Engineer: The target is Fibrinogen C-terminal domain-containing protein, from Eumetazoa.

Target sequence: MKTPIAIPVYCDMTTDGGGWTVFQRRFDGSQNFILNWADYKVGFGDLYNEFWLGNDFISLLTSEQPQQLRVDLEDFEEGAKYAKYSKFSVAPSHDRYRLHVSGYSGDAGDSLSYQSGSQFSTADADNDSHASHCANVYPGAWWYKGCIKSLLNGEYFPDGTPSKAHTGIYWRDWRGSSYSLKASRMMFKPTTD

Starting binder: KILTTADYSLFDDNSEEEKEIAKKFLKEVLASSEENYLDSIEDEKDRKRLIELYERSKKTNSLKELMNIFGEVNRILLKNINHAMIAIY

Analyst: All the structures are models, and every binding outcome is predicted from them rather than measured.

Engineer: What happens with binder mutations Y to I at position 8 and M to Y at position 85?

Analyst: Predicted binding is much weaker, so the starting binder remains the parent sequence. Its loop residue Y8 has no steady target contact, while strand residue M85 rests against target P8. The variant cannot be placed reliably, and either mutation could be responsible.

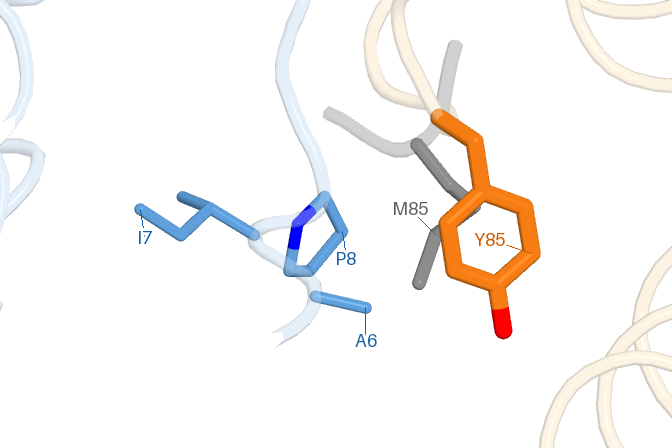
M to Y at position 85 is overlaid on the parent pose, with the old side chain gray, the new one orange and target A6, I7 and P8 blue. The close-ups each come from a single predicted structure, whose polar contacts are dashed; the description keeps to bonds found in a majority of the models.

Engineer: And H to I at position 83?

Analyst: The modelled interface improves greatly, making this the parent sequence. In the binder's second strand, H83 touches target P8 and hydrogen-bonds to the backbone of target V9. I83 instead lies against target Y10 and Y48. A branched hydrocarbon beside those aromatic rings apparently outweighs the lost hydrogen bond.

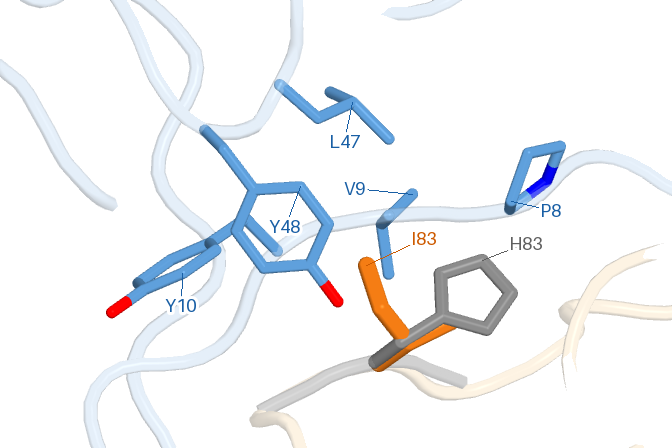
H to I at position 83 appears with target P8, V9, Y10 and Y48.

Engineer: What about I to E at position 88 with Y to M at position 89?

Analyst: That is predicted to impair binding and is dropped. Binder E88 keeps the backbone hydrogen bond to target I5 and contact with target L60, but stops packing against I5, perhaps because a carboxylate suits that greasy patch poorly. Binder M89 also only grazes target P4, where Y89 rests, and binder L78 loses target M13, so the cause may be shared.

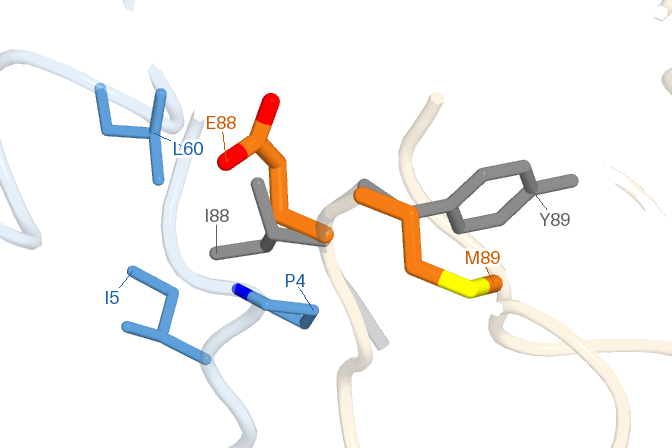
I to E at position 88 and Y to M at position 89 appear with target P4, I5 and L60.

Engineer: How do Y to F at position 37 and A to Q at position 84 fare?

Analyst: They are predicted to be harmless, and the parent sequence stays. Binder F37 sits against target P8, which Y37 only brushes. Binder Q84 keeps its backbone bond to target V9 and reaches target C11. The added contacts bring no evident gain.

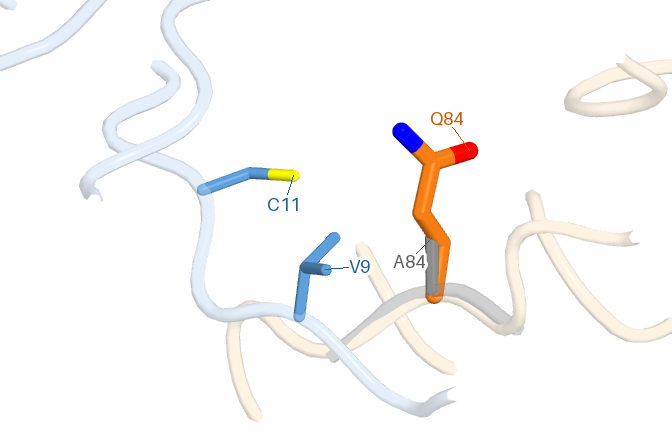
A to Q at position 84 is shown beside target V9 and C11.

Engineer: Suppose we take I to F at position 2 and Y to I at position 89?

Analyst: Predicted binding is about the same, so neither is kept. Either hydrophobic residue at binder position 2, in the first strand, meets target L61 and E64. Binder I89 merely skims target K2 and P4, giving up tyrosine's fuller P4 contact.

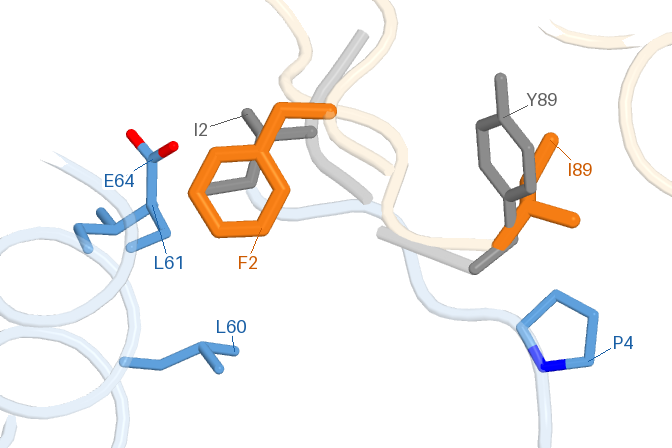
I to F at position 2 and Y to I at position 89 appear with target P4, L61 and E64.

Engineer: What of D to S at position 12 with R to K at position 75?

Analyst: The pair is predicted to be neutral and is left behind. Neither binder site, in a loop and the third helix respectively, holds a target contact before or after. Binder L78 loses target M13 without apparent cost.

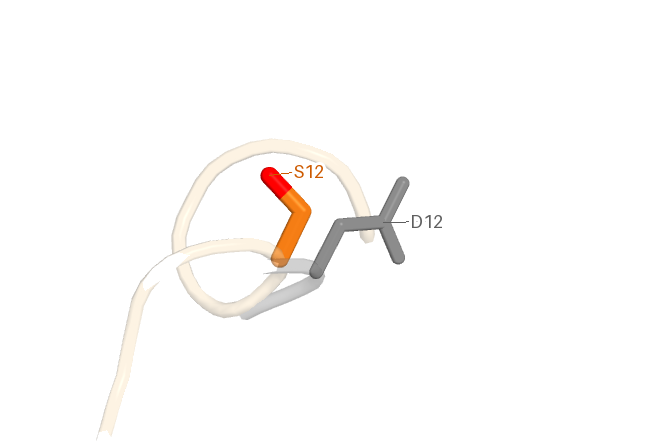
D to S at position 12 is shown with no target residue close enough to draw.

Engineer: How about L to R at position 78 and N to T at position 82?

Analyst: They are predicted to be very harmful, so the parent sequence stands. Binder L78 nestles against target C11 and M13. Binder N82 touches target Y10 and hydrogen-bonds to the C11 backbone through both backbone and side chain. The variant has no dependable placement. Charge beside sulfur-containing residues, loss of the amide, or both could explain that.

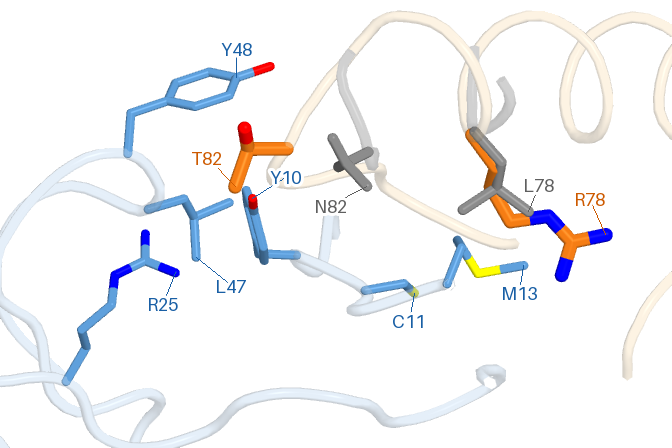
L to R at position 78 and N to T at position 82 are overlaid on the parent pose near target Y10, C11 and M13.

Engineer: And A to L at position 84 with Y to F at position 89?

Analyst: Predicted binding is stronger, and both enter the parent sequence. Binder L84 keeps the backbone bond to target V9 and adds packing against V9 and C11, plausibly filling hydrophobic space that alanine leaves open. Binder F89 stays against target P4. Elsewhere, binder E18 gains target M1 and binder I21 gains target P4, while binder I83 and M85 lose target Y10 and P8, respectively. Neither mutation can be credited alone.

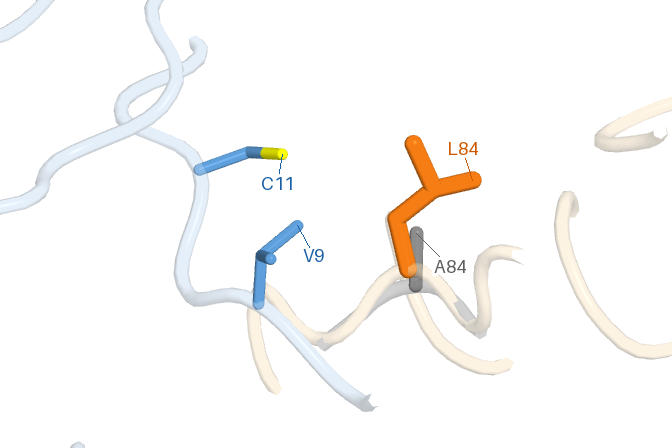
A to L at position 84 is shown beside target V9 and C11.

Engineer: What comes of N to F at position 14 and S to R at position 40?

Analyst: Predicted binding hardly changes, and neither is adopted. Binder loop residue F14 settles against target M1, which N14 only brushes, and R40, in the binder's first helix, newly reaches target Y48.

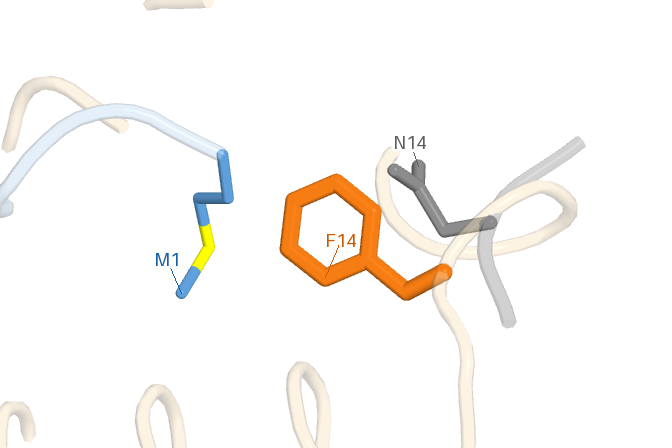
N to F at position 14 appears with target M1.

Engineer: What if S to R at position 40 accompanies N to E at position 68?

Analyst: This round is also predicted to be harmless, leaving the parent sequence unchanged. Binder R40 again meets target Y48, while position 68 in the third helix has no lasting contact either way. The arginine contact seems to add little.

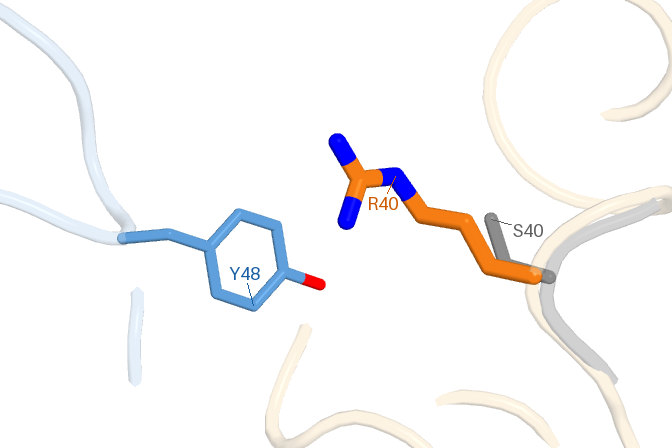
S to R at position 40 appears with target Y48.

Engineer: How do I to S at position 83 and I to A at position 86 do?

Analyst: The modelled interface deteriorates sharply, and both are rejected. In the parent sequence, I83 leans on target Y48, while I86 touches target V9 and L61 and pairs its backbone with target I7. The variant finds no convincing pose. Smaller residues can still form backbone bonds, so the strand probably needs hydrophobic bulk too.

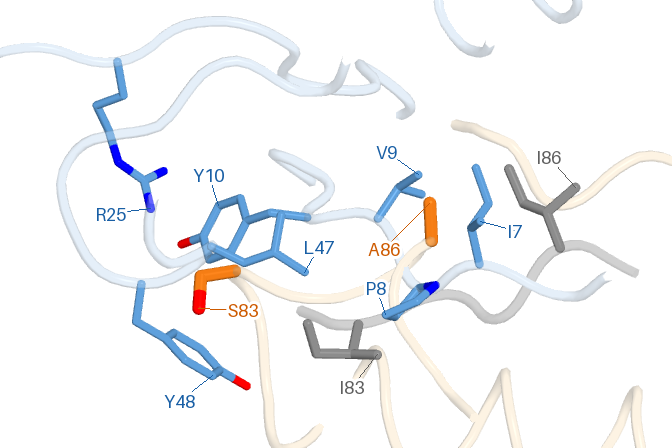
I to S at position 83 and I to A at position 86 are overlaid on the parent pose near target I7, V9 and Y48.

Engineer: And F to L at position 25 with Y to F at position 37?

Analyst: They are predicted to weaken binding greatly and are discarded. F25, in the binder's first helix, spans target P4, I5 and A6, whereas L25 reaches only A6. Binder E18 and I21 also lose target M1. Gains by binder F37 and M85 at target P8, and binder I2 at target L61, do not compensate. Since F37 is tolerated in an earlier pair, losing the ring at 25 is the likelier cause.

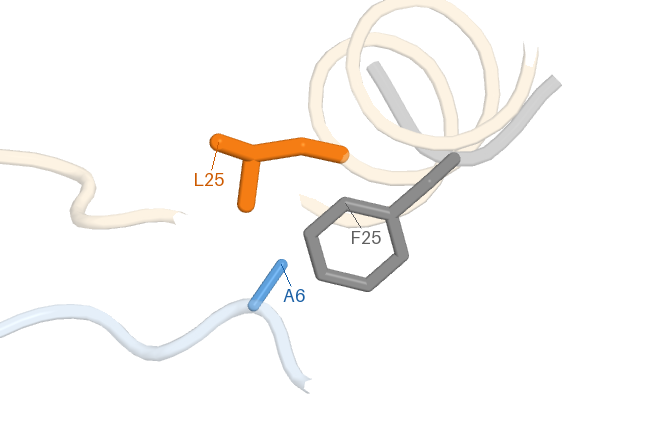
F to L at position 25 is shown near target A6, with the old binder overlaid on the new pose.

Engineer: What about N to F at position 14 with M to V at position 67?

Analyst: The pair is predicted to be helpful and joins the parent sequence. Binder F14 again makes fuller contact with target M1, a natural pairing of ring and methionine. Position 67, in the binder's third helix, has no steady contact with either residue. Because F14 brings no gain alongside R40, the contacts do not explain the difference.

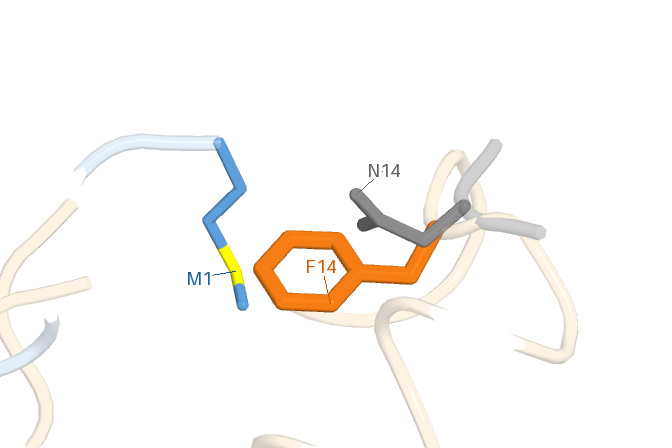
N to F at position 14 is shown beside target M1.

Engineer: How does I to E at position 21 fare?

Analyst: Predicted binding is essentially unchanged, and I21 stays. In the binder's first helix, E21 keeps target M1 but loses target P4, suggesting that this particular contact is dispensable.

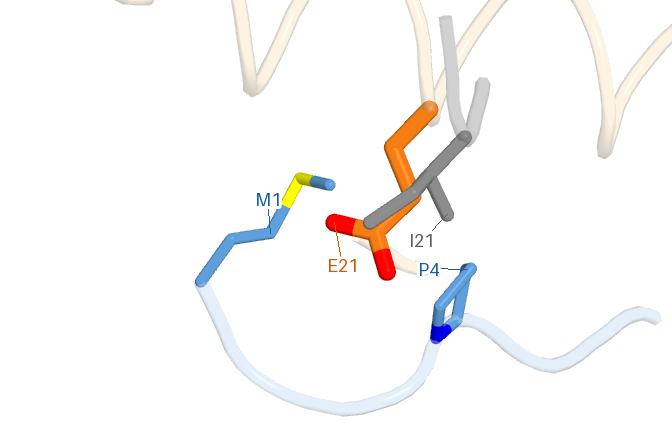
I to E at position 21 appears with target M1 and P4.

Engineer: And F to Y at position 25 with F to G at position 89?

Analyst: That is predicted to impair binding severely, so the parent sequence holds. Binder Y25 touches target I5 and hydrogen-bonds to its backbone, but loses target P4 and A6. Binder G89 gives up the ring's contacts with target M1 and P4. Binder I21 loses both too, and binder E18 loses M1, though binder I88 gains target I7. One new hydrogen bond probably cannot replace so much packing.

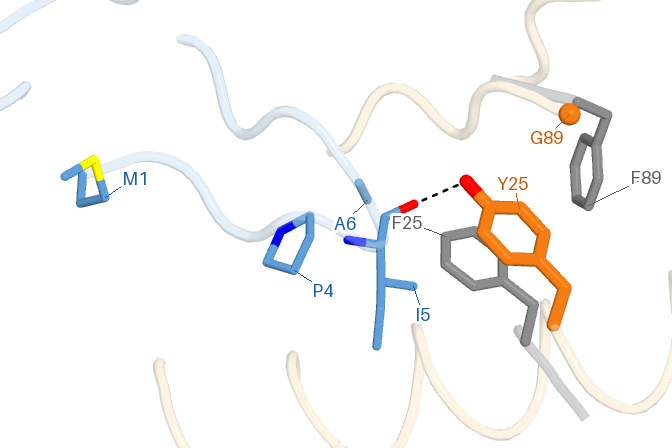
F to Y at position 25 and F to G at position 89 appear with target M1, P4, I5 and A6.

Engineer: What of Y to D at position 8 and R to E at position 56?

Analyst: Predicted binding is far weaker, and neither is kept. The binder takes a different pose, yet these sites, in its loop and second helix, have no steady target contact before or after. An effect on fold or charge is possible, but the contacts offer no explanation.

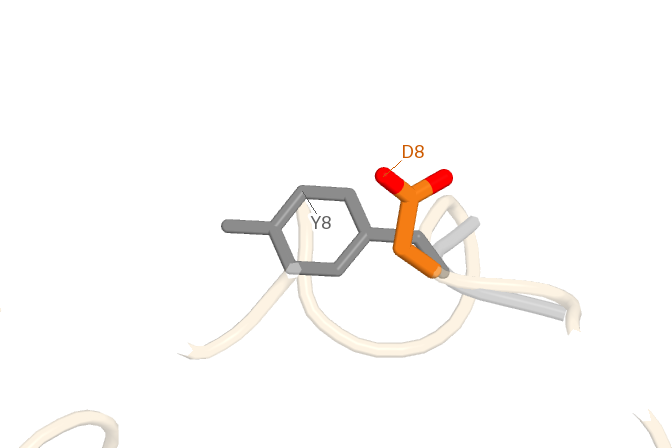
Y to D at position 8 is shown with the old binder overlaid on the new pose and no target residue nearby.

Engineer: Which design is best overall?

Analyst: The one carrying F14, V67, I83, L84 and F89. Its interface is confidently modelled, and its predicted binding is much stronger than the starting binder's.

Best sequence: KILTTADYSLFDDFSEEEKEIAKKFLKEVLASSEENYLDSIEDEKDRKRLIELYERSKKTNSLKELVNIFGEVNRILLKNINILMIAIF

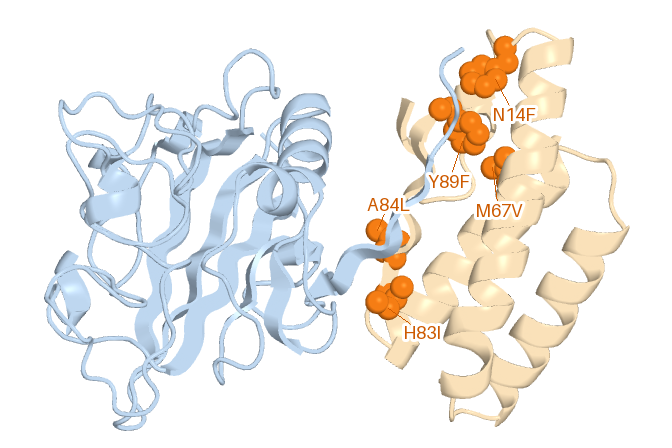
The whole complex shows the target in pale blue, the binder in pale orange and side chains differing from the start as orange spheres.

Engineer: What does this target want from a binder?

Analyst: The predictions favor backbone pairing from binder positions 82, 84, 86 and 88 to target C11, V9, I7 and I5, supported by hydrophobic side chains. Binder I83, beside target Y48, has the clearest individual support. Evidence from pairs favors aliphatic bulk at binder positions 78, 84, 86 and 88, asparagine at 82, and phenylalanine at 25 across target P4 to A6. Binder F14 and F89 cover target M1, though position 89 also tolerates isoleucine.

They disfavor the combinations that put charge at binder position 78 or 88, shrink 83 and 86, or replace F25. Both pairs replacing binder Y8 also fare badly, so a residue without target contacts is not necessarily free to change.